The target was the NTF2-related export protein from Arthropoda.

Target sequence: MSLNPQYEEIGKGFVQQYYAIFDDPVNRENVVHFYSATDSFMTFEGRQIQGAPKILEKVQSLSFQKISIVITTVDSQPTFDGGVLISVLGRLKCDDDPPHSFSQIFLLKPNGGSFLVAHDIFRLNIHNSA

Starting nanobody, numbered sequentially along the chain: QVQLQESGGGLVQPGGSLRLSCAASGRTDNTYASSWFRQAPGKEREFVAVAIRRGGRTFYADSVQGRFTVSRDDAKNTVYLQMNSLKPEDTAVYYCAIFIARDDGGFHLYWGQGTQVTVSA

The predicted pose of the binder on its target:
């Protein structure tokens, strides 16, 4: 077993950095660099997307100019391969829309002394959001 | 490989000011955000401030809003934390952190070694 004892700090650091970049429309597309072309899966509101190029297309398709994100809870767990499983609960407000609760799961996979986002599941906490 | 070196910590009286620096060495051209965290004895590391590389946007924890200012000097690969109106509850080890993208996908997370800030009469 190779549990990373720094999983809590890694989880908090990653979440803050990810949303700080995503929240800034000038830098939003730069979140793509957390992902891999071959080993990253994103499920966005039920749609499965594989690989950094397709994830970038999804991020580019978002039309809002301003976002305000408040993270309310971050839970982190170490994985047996040295990664970090992260559960995020928060609220987001896009442009002048009402705020919505959301949930997001990240799995950070170790990659040669670094990490990549191997799994990413995003869901607005809205029933009947199909 | 990137190394981060914090400096500027020390002992200061309540109401005083300090300026922390975090100098990065190595390849930093893919840095997207630079952050400050702090950890008081017996407590979890907590977010303090972040500077986004493009656009100059900054974000702060509620506990420091209006008293702390984060800024970047990209020419020197350095991020700063100006801390004003310091309180005893600001006593902590302050860490900088940066995320640097890999060319082949993924990212490095780098932490500095920390600098001690002590606020006491």
């Amino acid at each position: 077993m190779s549990l990373n004892p720094q999983y809590e700090e890694i989880g908090k650091g990653f979440v803050q950095q990810y949303y700080a970049i995503f929240d800034d429309p000038v830098n939003r597309e730069n979140v793509v660099h957390f992902y891999s072309a071959t080993d990253s899966f994103m499920t966005f509101e039920g749609r499965q997307i594989q690989g950094a190029p397709k994830i970038l297309e999804k991020v580019q398709s978002l039309s809002f100019q301003k976002i305000s994100i408040v993270i309310t809870t971050v839970d982190s767990q170490p994985t047996f391969d040295g990664g970090v499983l992260i559960s995020v609960l928060g609220r987001l407000k896009c442009d002048d829309d009402p705020p919505h609760s959301f949930s997001q799961i990240f799995l950070l996979k170790p990659n040669g002394g670094s990490f990549l986002v191997a799994h990413d599941i995003f869901r607005l906490n809205i029933h009947n959001s199909a | 490989q990137v190394q981060l070196q914090e400096s500027g910590g020390g002992l200061v009286q309540p109401g005083g000011s300090l300026r922390l620096s975090c100098a990065a060495s190595g390849r930093t051209d893919n840095t997207y955000a630079s952050s400050w965290f702090r950890q008081a004895p017996g407590k979890e590391r907590e977010f303090v401030a972040v500077a986004i590389r493009r656009g100059g946007r900054t974000f702060y924890a509620d506990s420091v809003q209006g008293r702390f200012t984060v800024s970047r000097d990209d020419a020197k690969n350095t991020v700063y934390l100006q801390m004003n109106s310091l309180k005893p509850e600001d006593t902590a080890v302050y860490y900088c952190a940066i995320f640097i993208a890999r060319d082949d996908g993924g990212f490095h997370l780098y932490w500095g070694q920390g600098t001690q800030v002590t606020v006491s009469a």

Every structure and outcome here reflects what a model predicted for the interface, and none was measured in a lab.

## Candidate 1: I52L

The binder was altered by I52L, and its predicted grip on the target tightened greatly. In CDR2, isoleucine had reached only the target's N27. Leucine kept that contact and added A20, I21 and D24, while the binder's R102 gained a hydrogen bond to the target's S114. Branching farther from the backbone probably let leucine settle against the nonpolar A20 and I21. This became the current lead.

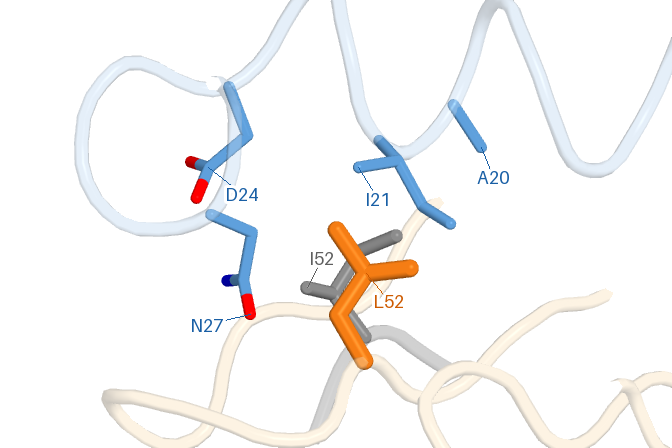
I52L is shown with target residues A20, I21, D24 and N27, with the old side chain gray, the new one orange and the target's residues blue. These views use one predicted model apiece and draw its polar contacts as dashes; a bond that most other predictions lack is treated as absent in the text.

## Candidate 2: R53E

Under R53E, predicted binding was essentially unaffected. This CDR2 arginine had only grazed the target's N27 and N30, whereas glutamate hydrogen-bonded to N30. Elsewhere, the binder's F37 picked up the target's G13, but L52 lost A20. So we saw a charge reversal and a new hydrogen bond bring no net gain, and the swap was not kept.

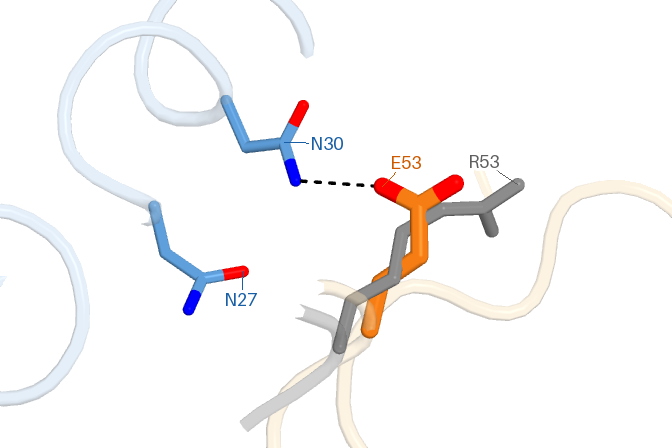
R53E is shown with target residues N27 and N30.

## Candidate 3: S35W

Upon S35W, the complex was predicted to form far less readily. The small CDR1 serine had hydrogen-bonded to Q17 on a target helix. With tryptophan, the binder could not be placed reliably, so we had no new contacts to read. Most likely the large ring had no room there. Serine stayed.

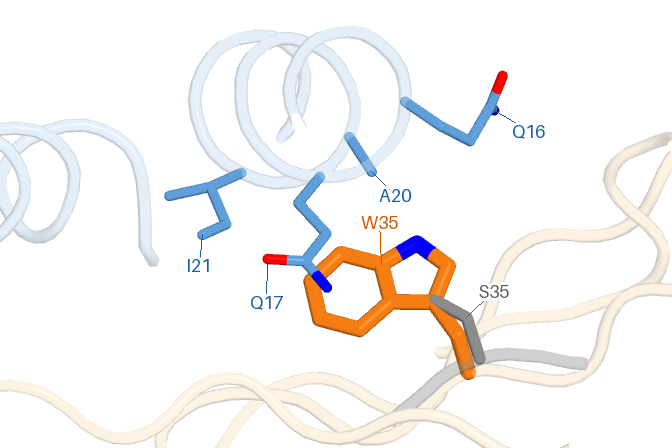
S35W is shown with target residues Q16, Q17, A20 and I21.

## Candidate 4: R102L and F107M

The short version for R102L with F107M: likely much worse binding. Both sat in CDR3. Leucine gave up arginine's hydrogen bond to the target's S114. Methionine kept the backbone hydrogen bond to the target's F115 and still met F14, F34 and F115, but lost L108 and L116. A flexible chain may have filled that hydrophobic pocket less well than a ring, though we could not separate the two swaps. Both were dropped.

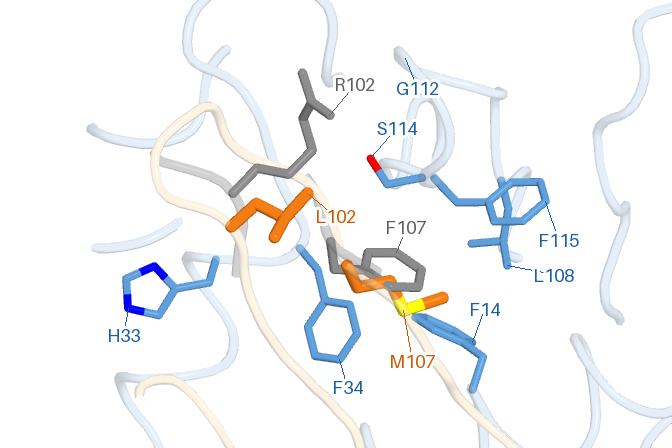
F107M and R102L are shown with target residues F14, H33, F34, L108, G112, S114 and F115.

## Candidate 5: F99Y

The F99Y variant was predicted to leave the binder less able to bind. In CDR3, phenylalanine had rested against the target's Q17, I21, H33 and F34, and tyrosine held only Q17 and F34. Its hydroxyl added length and polarity without a recognized hydrogen bond, perhaps in an already tight spot. The current lead stood.

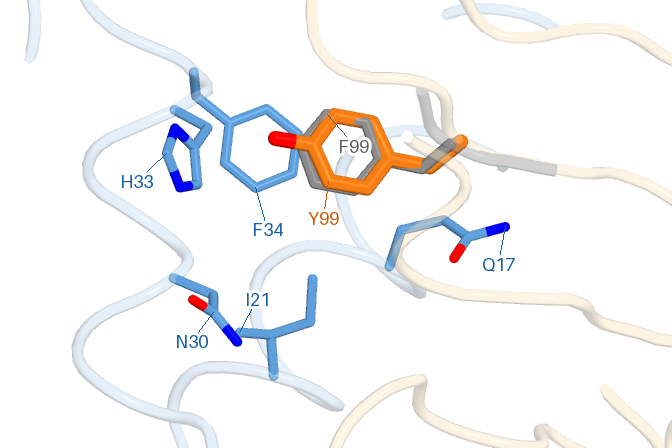
F99Y is shown with target residues Q17, I21, N30, H33 and F34.

## Candidate 6: A33L and R54S

The binder was altered by A33L and R54S, and its modelled grip loosened sharply. In CDR1, leucine pressed against the target's Q17 and I21, which alanine had only skimmed. In CDR2, serine lost the backbone hydrogen bond that arginine had made with the target's N27. The binder's L52 also lost I21, and F107 lost L116. Crowding, the missing bond or both could have been responsible, and neither swap was kept.

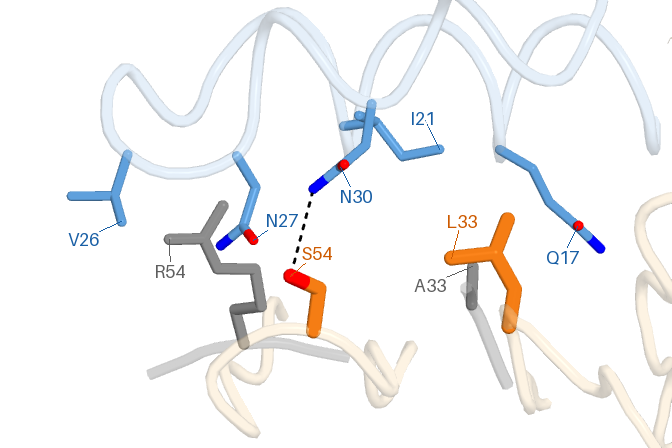
R54S and A33L are shown with target residues Q17, I21, V26, N27 and N30.

## Candidate 7: Y32L and R102I

Under Y32L and R102I, computed binding was better. In CDR1, leucine gave up tyrosine's hydrogen bond to the target's H33, but kept touching N30 and H33 and reached the hydrophobic F34. Isoleucine at 102 lost the hydrogen bond to the target's S114.

Nearby, the binder's H108 gained a hydrogen bond to the target's G113 backbone, while G106 lost its backbone bond to Y35 and F107 lost L116. The new nonpolar contact may have helped, but neither swap could claim the credit alone. Both entered the current lead.

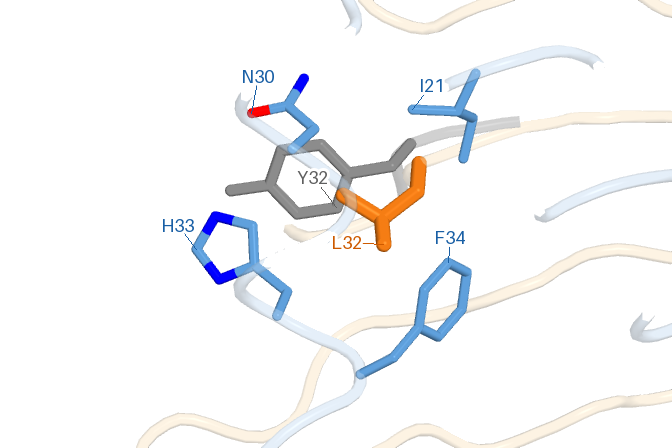
Y32L is shown with target residues I21, N30, H33 and F34.

## Candidate 8: F107Y

Upon F107Y, the modelled complex formed less readily. Tyrosine kept the backbone bond to the target's F115 and the aromatic neighbors, but lost L108. The binder's F37, F99 and L109 also lost touch with the target's Q16, F14 and I10, respectively. A hydroxyl is costly to bury among nonpolar groups, and it may have nudged the binder out of position. Phenylalanine stayed.

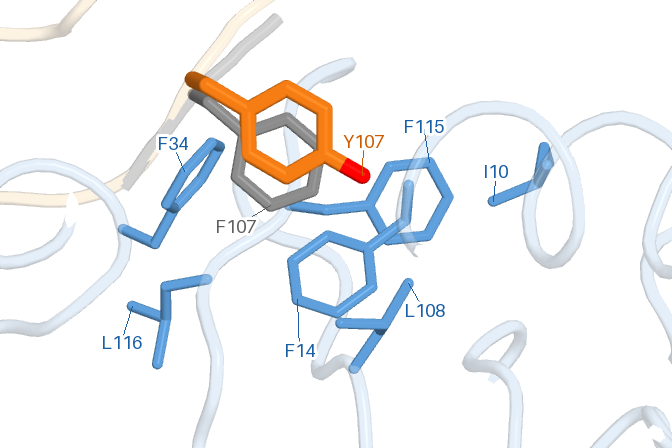
F107Y is shown with target residues I10, F14, F34, L108, F115 and L116.

## Candidate 9: R57H

The short version for R57H: likely no change in binding. This CDR2 arginine had lain against D24 and V26 in a target loop, forming a salt bridge with D24. Histidine touched both and replaced the salt bridge with a hydrogen bond. The charge pairing seemed dispensable, but the swap offered no advantage and was left behind.

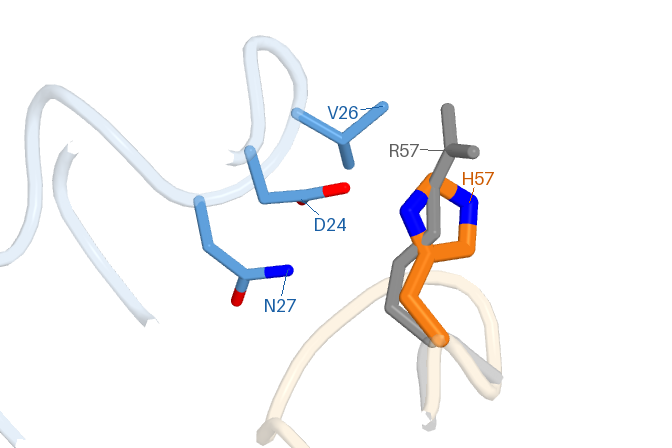
R57H is shown with target residues D24, V26 and N27.

## Candidate 10: L32G and L109V

The variant with L32G and L109V was predicted to be far less able to bind. Glycine abandoned leucine's contacts with the target's N30, H33 and F34. In CDR3, the shorter valine no longer reached the target's I10. The binder's R45 and F59 gained contacts with the target's K12 and A20, while R57 lost V26. Trimming two nonpolar side chains probably removed too much buried surface, in unknown shares. Both leucines stayed.

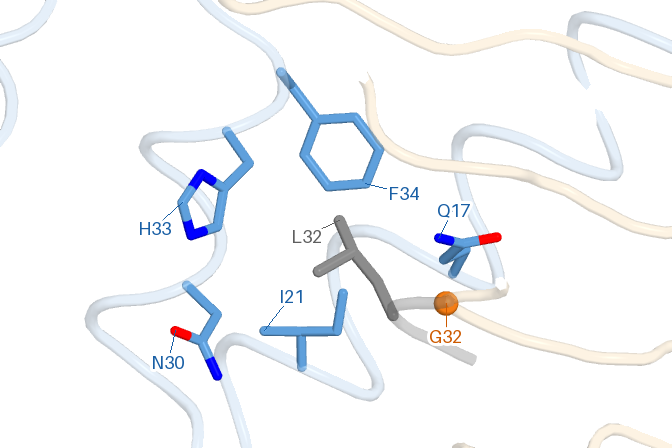
L32G is shown with target residues Q17, I21, N30, H33 and F34.

## Candidate 11: A33Q

The binder was altered by A33Q, and its predicted grip loosened greatly. Where alanine had just brushed the target's Q17, glutamine hydrogen-bonded to its side chain and backbone and touched I21. The binder's L32 reached I21 too. But F99, L109 and W111 lost the target's G13, I10 and E9, respectively. The extra bulk apparently levered the binder away from that stretch of helix, which also fitted the result involving A33L. Alanine stayed.

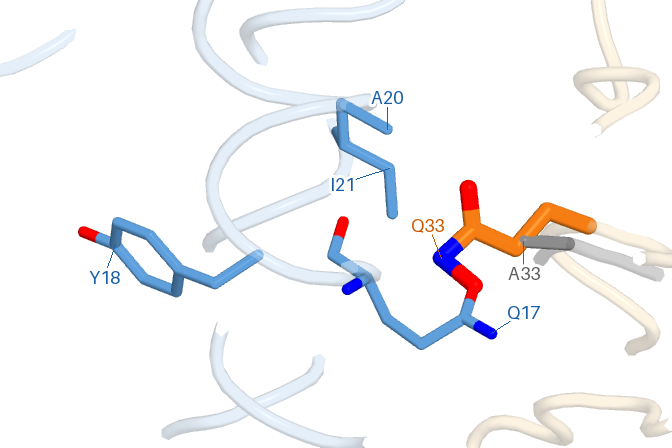
A33Q is shown with target residues Q17, Y18, A20 and I21.

## Candidate 12: F99I

Under F99I, predicted binding was better. In the current lead, phenylalanine had touched the target's G13, F14 and Q17; isoleucine touched Q17 and F34. Around it, the binder's S35 settled against Q17, R45 gained a backbone hydrogen bond with K12, and L109 reached G13. A smaller side chain may have let the helix sit closer, consistent with the setback from the larger tyrosine. This became the current lead.

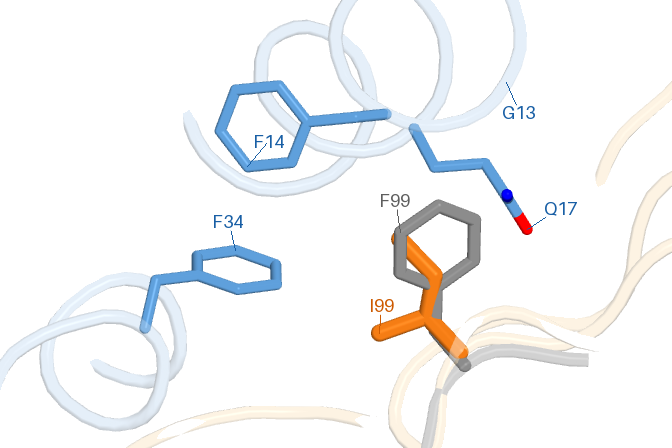
F99I is shown with target residues G13, F14, Q17 and F34.

## Candidate 13: L32I and I99S

Upon L32I and I99S, the modelled complex formed about as readily. Isoleucine at 32 kept the target's H33 and F34 but lost N30. Serine at 99 traded snug contact with Q17 and F34 for a hydrogen bond to Q17. The binder's S35 and A97 gained hydrogen bonds with the target's Q16 and Q17, respectively, while W111 lost G13. Polar gains may have offset lost packing, and neither swap was carried forward.

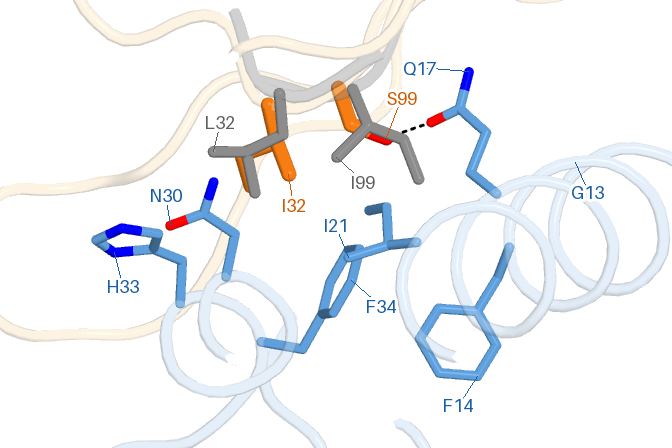
L32I and I99S are shown with target residues G13, F14, Q17, I21, N30, H33 and F34.

## Candidate 14: G55D

The short version for G55D: likely no change in binding. In CDR2, aspartate leaned on the target's V26, which glycine had hardly reached. The binder's I99 gained the target's F14, while F59 lost D24. A charged group has little to offer a valine, which may explain the even result. Glycine stayed.

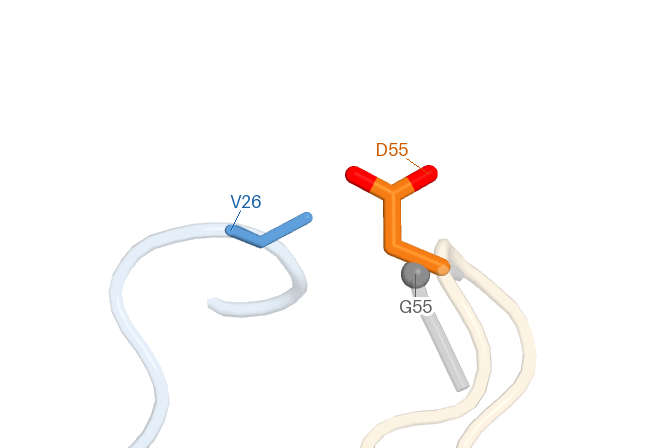
G55D is shown with target residue V26.

## Candidate 15: R57Q

The R57Q variant was expected to leave the binder about as able to bind. Glutamine still touched the target's D24, but lost both the salt bridge and the contact with V26. As with histidine, this suggested that the position tolerated other polar residues. The current lead was unchanged.

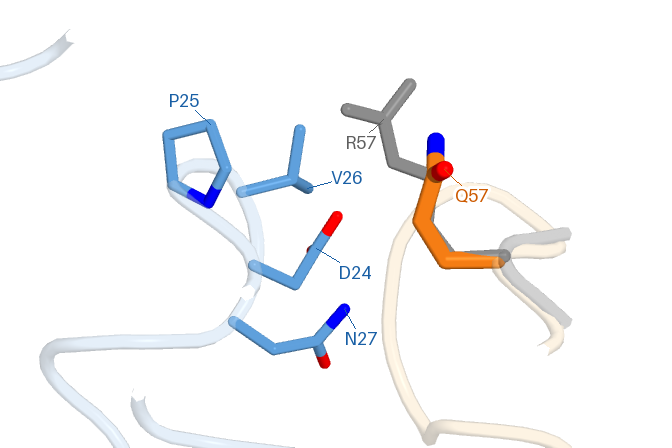
R57Q is shown with target residues D24, P25, V26 and N27.

## Candidate 16: G55L and F107G

The binder was altered by G55L and F107G, and its computed grip loosened drastically. Glycine at 55 had been at the fringe near the target's V26, while the ring at 107 had nestled among F14, F34, L108 and F115. The variant yielded no trustworthy arrangement of the complex. Emptying that pocket seemed the likelier cause, given the other swaps at 107, though G55L was never tested alone. Both were dropped.

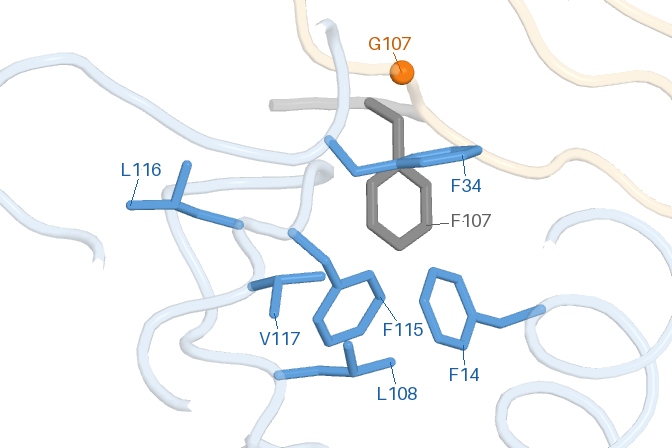
F107G is shown with target residues F14, F34, L108, F115, L116 and V117, with the variant laid onto the earlier design's pose.

## What the target wanted

The best design overall was candidate 12, carrying Y32L, I52L, F99I and R102I. It had a confidently modelled interface and was predicted to bind far better than the start.

Final sequence: QVQLQESGGGLVQPGGSLRLSCAASGRTDNTLASSWFRQAPGKEREFVAVALRRGGRTFYADSVQGRFTVSRDDAKNTVYLQMNSLKPEDTAVYYCAIIIAIDDGGFHLYWGQGTQVTVSA

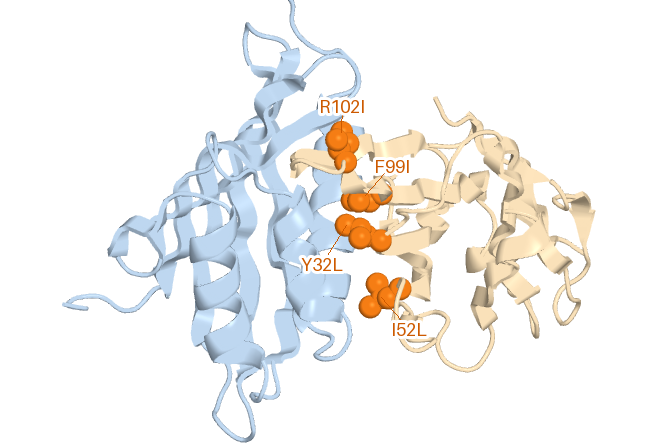
The whole final complex is shown with the target pale blue, the binder pale orange and the side chains that differ from the start as orange spheres.

So what did the predictions favor? They favored phenylalanine at binder position 107, filling the target's pocket of F14, F34, L108 and F115, with its backbone bonded to F115. They favored leucine at 52 against A20 and I21, and a compact residue such as isoleucine at 99 beside Q17 and F34. Aliphatic side chains at 32, against H33 and F34, and at 109, against I10, also appeared useful, though those positions were only changed alongside others.

The binder's framework supported this core through F37 and F47 against the target's Q16, E44 and R45 at K12, and W111 at E9 and G13, although these positions were never varied. Binder positions 53, 55 and 57 accepted the polar swaps tried, without gain.

The predictions argued against bulk at binder positions 33 and 35, where small residues faced the target's Q17, and against tyrosine at 99 or 107. A new hydrogen bond was no guarantee of progress: above all, the predictions favored side chains sized to let the whole binder sit close against the target's helices.